A binder for this site on a HicA family addiction module toxin faces mixed chemistry. Hydrophobic side chains lie among lysines, whose charged tips favor water while their hydrocarbon stems can lie against nonpolar groups.

The target sequence is: MSIVPMVKPKELIKVLLKAGFKIIRQTGSHVRLERQFDRSIRVTVPIHNNDLPRRLLMDILKQAGLTVEKLKELL

The starting binder, a nanobody, is: EVQLVESGGGVVQPGRSLRLSCAASGFTSKDDSIHWVRQAPGKGLEWIGNIGSKGTTIYNPSLKSLVTISRDDSTNTLYLQMNSLRAEDTAIYYCAKIVIRLKDFEDFTPKIYWGKGTLVTVSS

Numbering runs sequentially along each chain, following no antibody scheme. All structures and binding outcomes here come from computation, not measurement.

## F105W and F108Y

Problem: In CDR3, F105 touches target K10, I13 and I23, and F108 shares I23. Does the F105W, F108Y mutant gain or lose affinity relative to the start?

Solution: It gains predicted affinity and becomes the running best. W105 keeps target K10 and I13, while Y108 meets L17. Larger aromatics may fill this surface better, though neither edit can be credited alone.

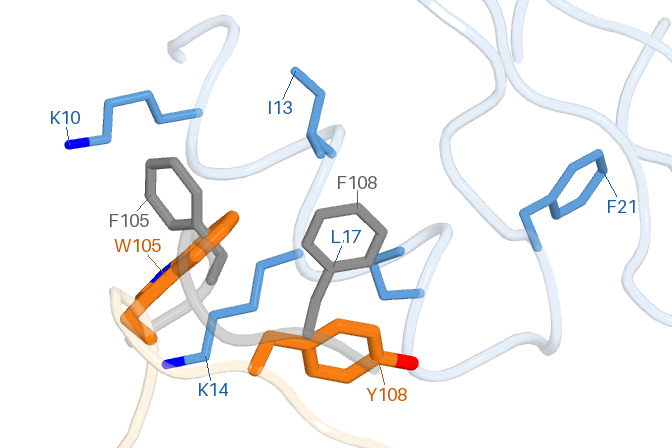
F105W and F108Y are overlaid near target K10, I13 and L17, with old side chains gray, new ones orange and target residues blue. These views use one predicted model apiece and draw its polar contacts as dashes; the description keeps to bonds found in a majority of the models.

## I98Q

Problem: I98 in CDR3 rests against target Q36 and F37. Does I98Q weaken or strengthen the association?

Solution: It weakens the modelled association. Q98 gives up both contacts and hydrogen-bonds to the backbone of target L17, while binder N50 loses its bond to the target A19 backbone. The new bond apparently cannot repay the lost packing.

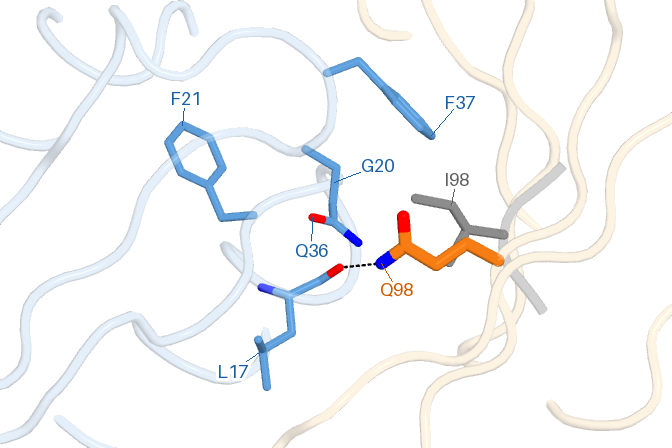
I98Q is shown with target L17, Q36 and F37.

## I98Y and Y108Q

Problem: Binder I98 contacts target Q36 and F37, and Y108 contacts target L17. Following I98Y and Y108Q, how does binding compare with the running best?

Solution: It is predicted to be worse. Y98 touches target G20 and hydrogen-bonds to Q36 but misses F37, and Q108 trades target L17 for I23. Either lost hydrophobic contact could be responsible.

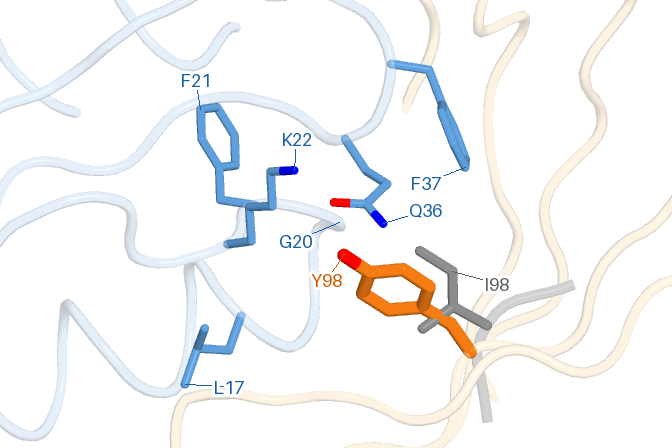
I98Y appears beside target G20, Q36 and F37.

## S33R and T56V

Problem: S33 in CDR1 grazes target K18, while T56 in CDR2 touches target K70 and hydrogen-bonds to E73. With S33R and T56V, would the complex be more or less stable?

Solution: Less stable, by prediction. R33 lies against target K18, which binder I100 no longer reaches. V56 keeps its neighbors but has no hydroxyl to bond with target E73. Both changes may contribute.

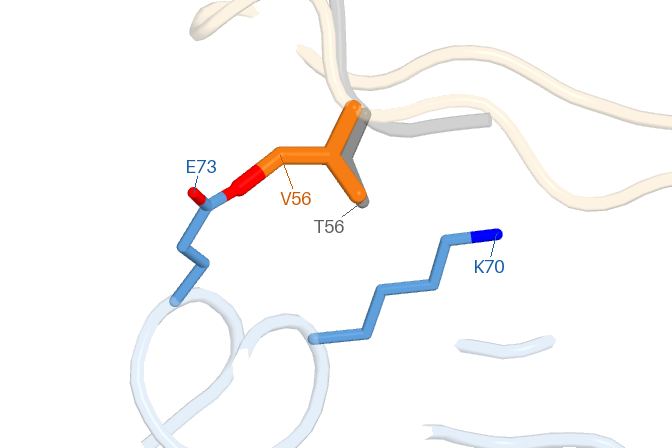
T56V is shown with target K70 and E73.

## A96Y and I98N

Problem: In CDR3, A96 touches target F37, and I98 touches target Q36 and F37. Does the A96Y, I98N mutant gain or lose affinity?

Solution: It loses predicted affinity. Y96 reaches both target residues, but N98 makes no lasting contact, and binder V37 and W47 lose target F37. The pair probably disrupts the hydrophobic enclosure around that ring.

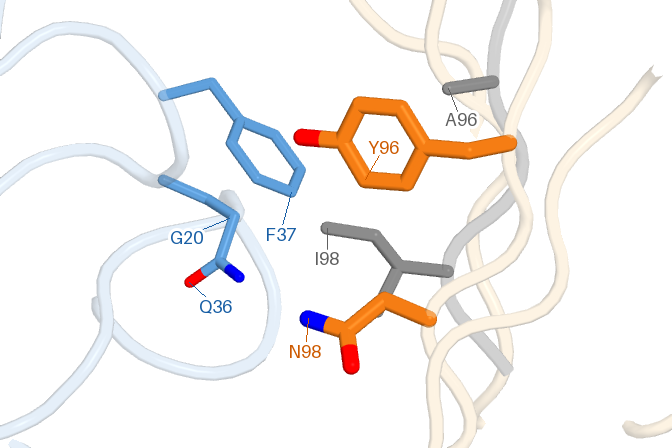
A96Y and I98N appear near target G20, Q36 and F37.

## I112V

Problem: I112 in CDR3 lies against target Q36 and F37. Does I112V weaken or strengthen the association?

Solution: Neither, in the model, so the running best stands. V112 keeps both contacts, suggesting that the extra carbon is dispensable here.

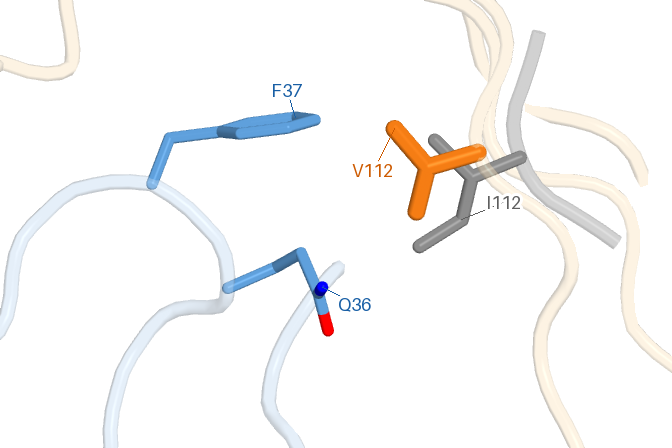
I112V is shown with target Q36 and F37.

## T57F

Problem: T57 in CDR2 hydrogen-bonds through its backbone to target K70. Following T57F, how does the binder compare with the running best?

Solution: It is predicted to bind worse. F57 retains the backbone bond, so the contacts leave the loss unexplained.

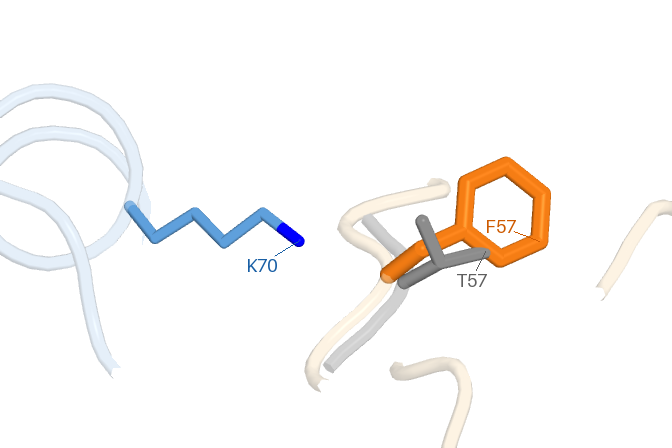
T57F appears beside target K70.

## A96I and L102E

Problem: In CDR3, A96 meets target F37, and L102 lies along target K14 and K18. If A96I and L102E went in, would the complex be more or less stable?

Solution: The computed complex is less stable. I96 still touches target F37, while E102 forms a salt bridge with target K14 and leaves K18. The lysine stems may prefer a nonpolar partner, although added bulk at 96 could also matter.

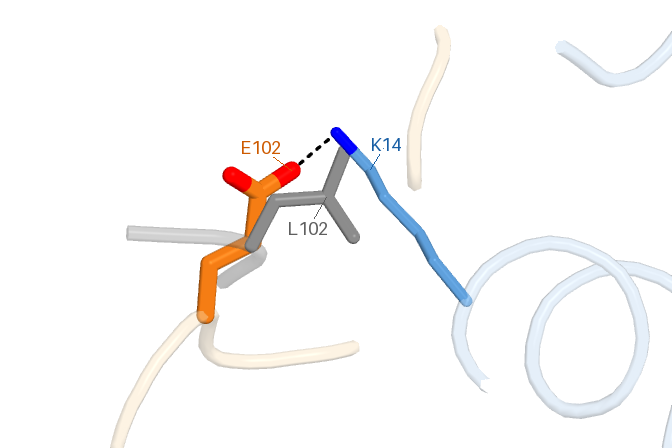
L102E is shown near target K14, with the old binder laid onto the new pose.

## T57S and Y108W

Problem: The binder's T57 backbone bonds to target K70, and Y108 touches target L17. Does the T57S, Y108W mutant gain or lose affinity?

Solution: Predicted affinity falls. W108 spreads across target I13, L17 and I23, but S57 loses the bond and only brushes target K70. Threonine's branch may help hold the backbone in place, though the edits are not separated.

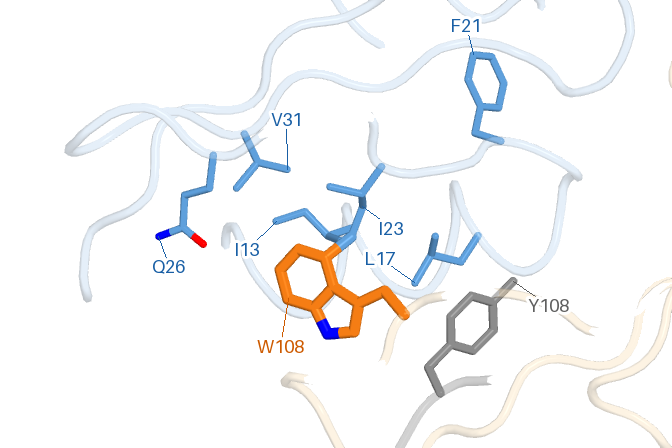
Y108W appears among target I13, L17 and I23.

## H35D

Problem: H35 in CDR1 borders target F37. Does H35D weaken or strengthen the association?

Solution: Predicted binding is about the same, and the edit is not kept. D35 still touches target F37. Binder N60 gains a hydrogen bond to target D38, while binder N50 and T57 lose theirs, so the changes may offset each other.

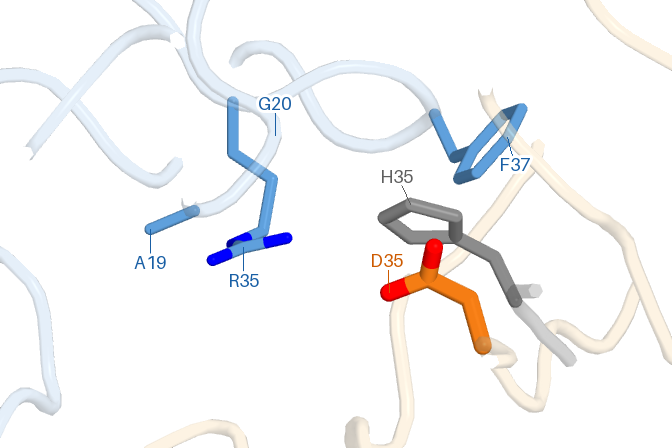
H35D is shown with target A19, R35 and F37.

## P110Y

Problem: P110 in CDR3 has no consistent contact with the target. Following P110Y, how does the binder compare with the running best?

Solution: It is predicted to bind far better and becomes the running best. Y110 lies against target Q36 and hydrogen-bonds to it, and the backbone bond to target K70 passes from binder T57 to T56. Engaging an idle position probably helps, and removing proline may also let the loop settle.

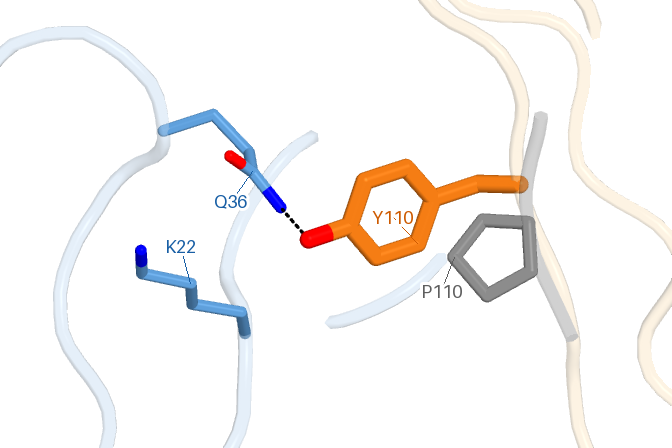
P110Y appears beside target K22 and Q36.

## I58H and Y108W

Problem: I58 in CDR2 touches target L66 and K70. Binder Y108 touches target L17 and now hydrogen-bonds to the I23 backbone. With I58H and Y108W, would the complex be more or less stable?

Solution: Far less stable, by prediction. The mutant cannot be placed reliably on the target, so its contacts offer no explanation.

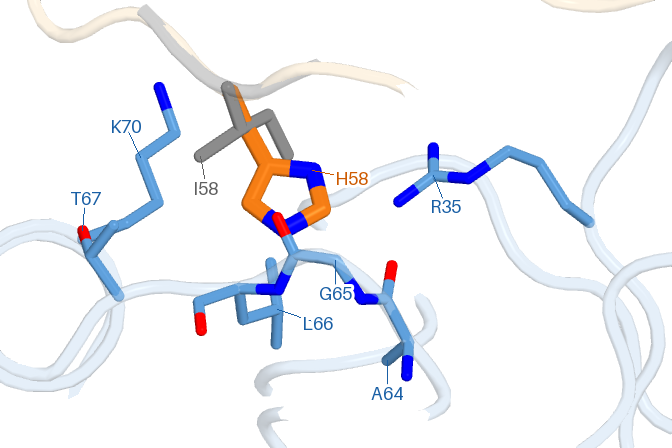
I58H is laid onto the earlier design's pose near target L66 and K70.

## Y59Q and L102E

Problem: Y59 in CDR2 skims target G65, and binder L102 contacts target K14 and K18. Does the Y59Q, L102E mutant gain or lose affinity?

Solution: It loses a great deal of predicted affinity. Q59 remains peripheral, and E102 touches only target K14, this time without a salt bridge. Lost leucine packing is again a plausible cost, but Y59 may also support the binder's own structure.

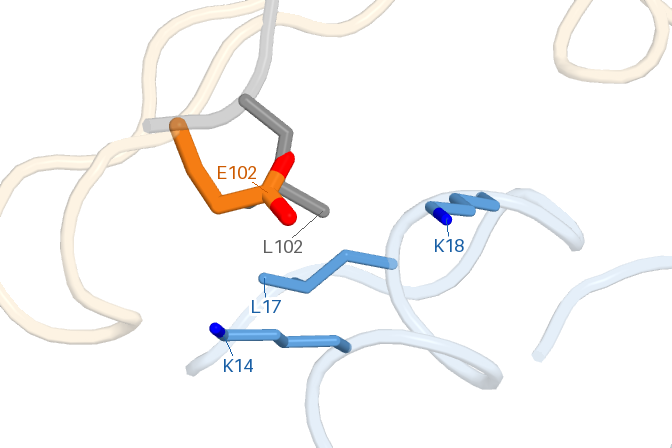
L102E is shown with target K14, L17 and K18.

## Y108F and I112F

Problem: Binder Y108 meets target L17 and bonds to the I23 backbone, while binder I112 touches target F37. Do Y108F and I112F weaken or strengthen the association?

Solution: They weaken it in the model. F108 keeps target L17 but loses the hydrogen bond. F112 touches target F37 and Q36, while binder Y110 loses its packing against Q36. The missing hydroxyl or crowding by the new ring could explain this.

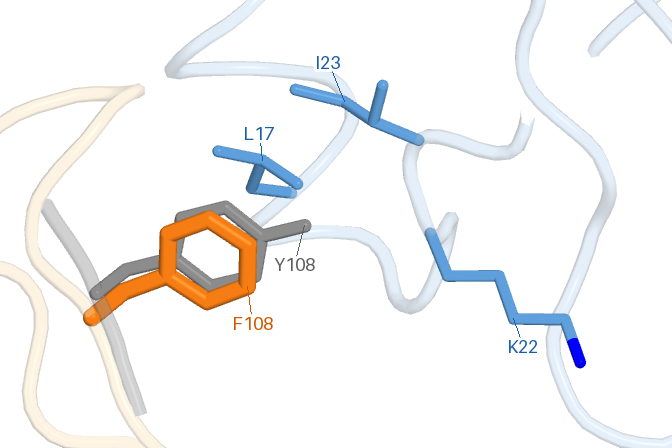
Y108F appears near target L17, K22 and I23.

## I58Y

Problem: Binder I58 sits against target L66 and K70. Following I58Y, how does binding compare with the running best?

Solution: Computed binding is worse. Y58 keeps both contacts and adds hydrogen bonds to target R35 and the A19 backbone, so the contacts do not explain the result. Fitting a larger, more polar group here may cost more than those bonds return.

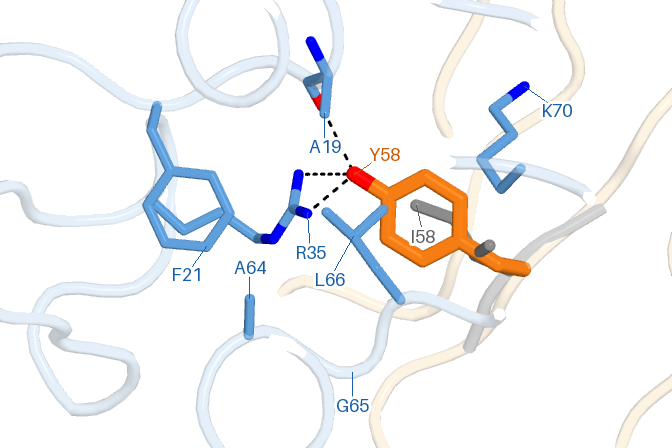
I58Y is shown among target A19, R35, L66 and K70.

## I58H and E106Q

Problem: Binder I58 contacts target L66 and K70, while E106 in CDR3 has no regular target partner. If I58H and E106Q went in, would the complex be more or less stable?

Solution: The modelled complex is much less stable. H58 retains only target L66, and Q106 grazes target Q26. A poor fit for histidine would agree with the other mutants at 58, though removing a negative charge near a lysine-rich surface may also hurt.

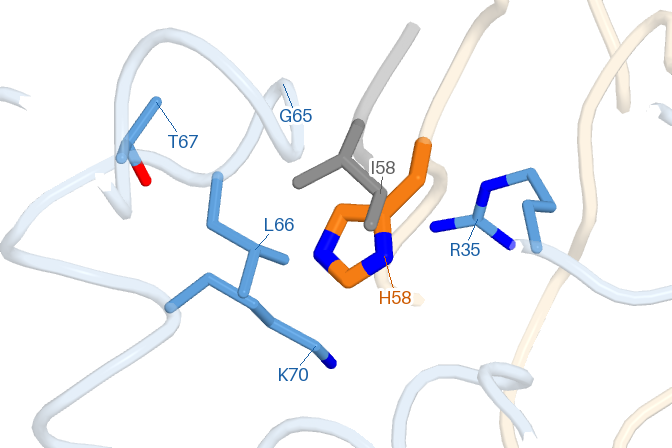
I58H appears beside target R35, L66 and K70.

## H35L and I112V

Problem: Binder H35 and I112 both flank target F37. Does the H35L, I112V mutant gain or lose affinity?

Solution: Predicted affinity drops sharply. L35 keeps target F37, but V112 scarcely reaches it, binder A96 loses it, and binder W47 loses its backbone bond to target D38. Since I112V alone is neutral in an earlier background, H35L or the combination is the likelier cause.

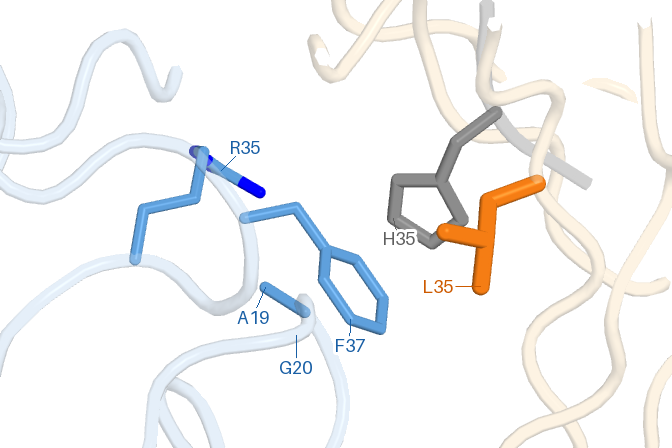
H35L is shown with target A19, R35 and F37.

## T56E and Y108M

Problem: Binder T56 hydrogen-bonds to target K70 and E73, and Y108 engages target L17 and the I23 backbone. Do T56E and Y108M weaken or strengthen the association?

Solution: They greatly weaken the predicted association. The binder shifts and those bonds vanish, leaving E56 against target L74 and M108 just brushing target I23 and Q26. Repulsion from target E73 and loss of the aromatic ring are both plausible causes.

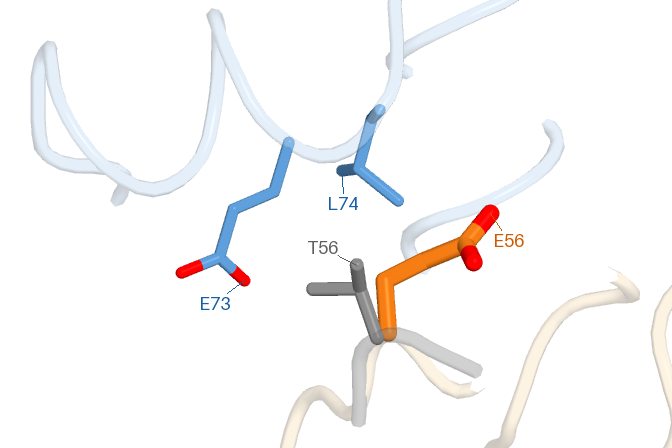
T56E appears near target E73 and L74, with the old binder laid onto the new pose.

## I100L

Problem: I100 in CDR3 touches target L17. Following I100L, how does the binder compare with the running best?

Solution: It is predicted to bind better, and the edit is kept. L100 reaches target K18 as well as L17, and the backbone bond to target K70 returns from binder T56 to T57. Branching farther along the side chain probably suits this target helix.

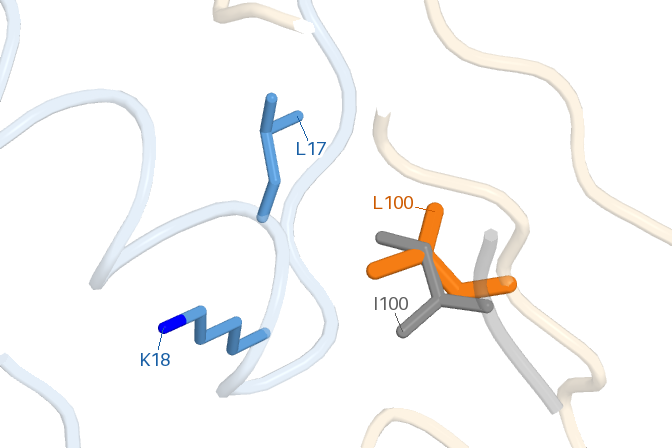
I100L is shown with target L17 and K18.

## What the predictions favor

The overall best carries F105W, F108Y, P110Y and I100L. Its interface is confidently modelled, and it is predicted to bind far better than the start.

Its sequence is: EVQLVESGGGVVQPGRSLRLSCAASGFTSKDDSIHWVRQAPGKGLEWIGNIGSKGTTIYNPSLKSLVTISRDDSTNTLYLQMNSLRAEDTAIYYCAKIVLRLKDWEDYTYKIYWGKGTLVTVSS

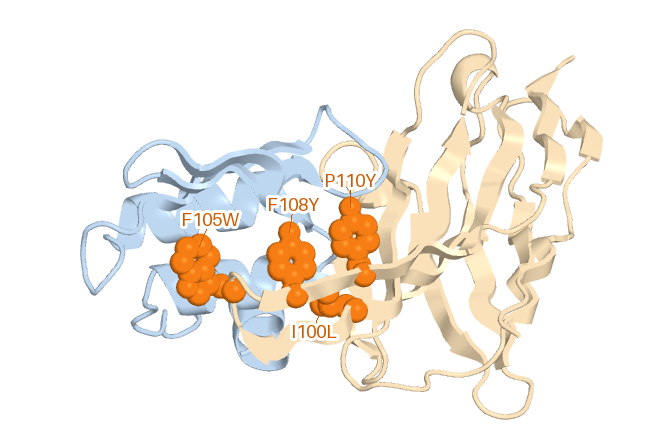
The final complex shows the target in pale blue and the binder in pale orange, with side chains that differ from the start as orange spheres.

The predictions favor a largely hydrophobic enclosure for target F37, built from binder H35, A96, I98 and I112 with framework V37, L45, W47 and W114. Along target K10 to K18, they favor leucines at binder positions 100 and 102 and the aromatic pair W105 and Y108, with Y108 also bonding to the target I23 backbone. Tyrosine at 110, beside target Q36, brings the largest predicted gain. In CDR2, they favor threonines at 56 and 57 for hydrogen bonds to target E73 and K70, and isoleucine at 58 against target L66.

Single edits argue against glutamine at binder position 98, phenylalanine at 57 and tyrosine at 58. Paired edits caution, less directly, against glutamate at 56 or 102, histidine at 58, leucine at 35 and extra bulk at 96 or 112. Where a nonpolar side chain already fits, the predictions favor keeping it nonpolar over trading its packing for a hydrogen bond or salt bridge.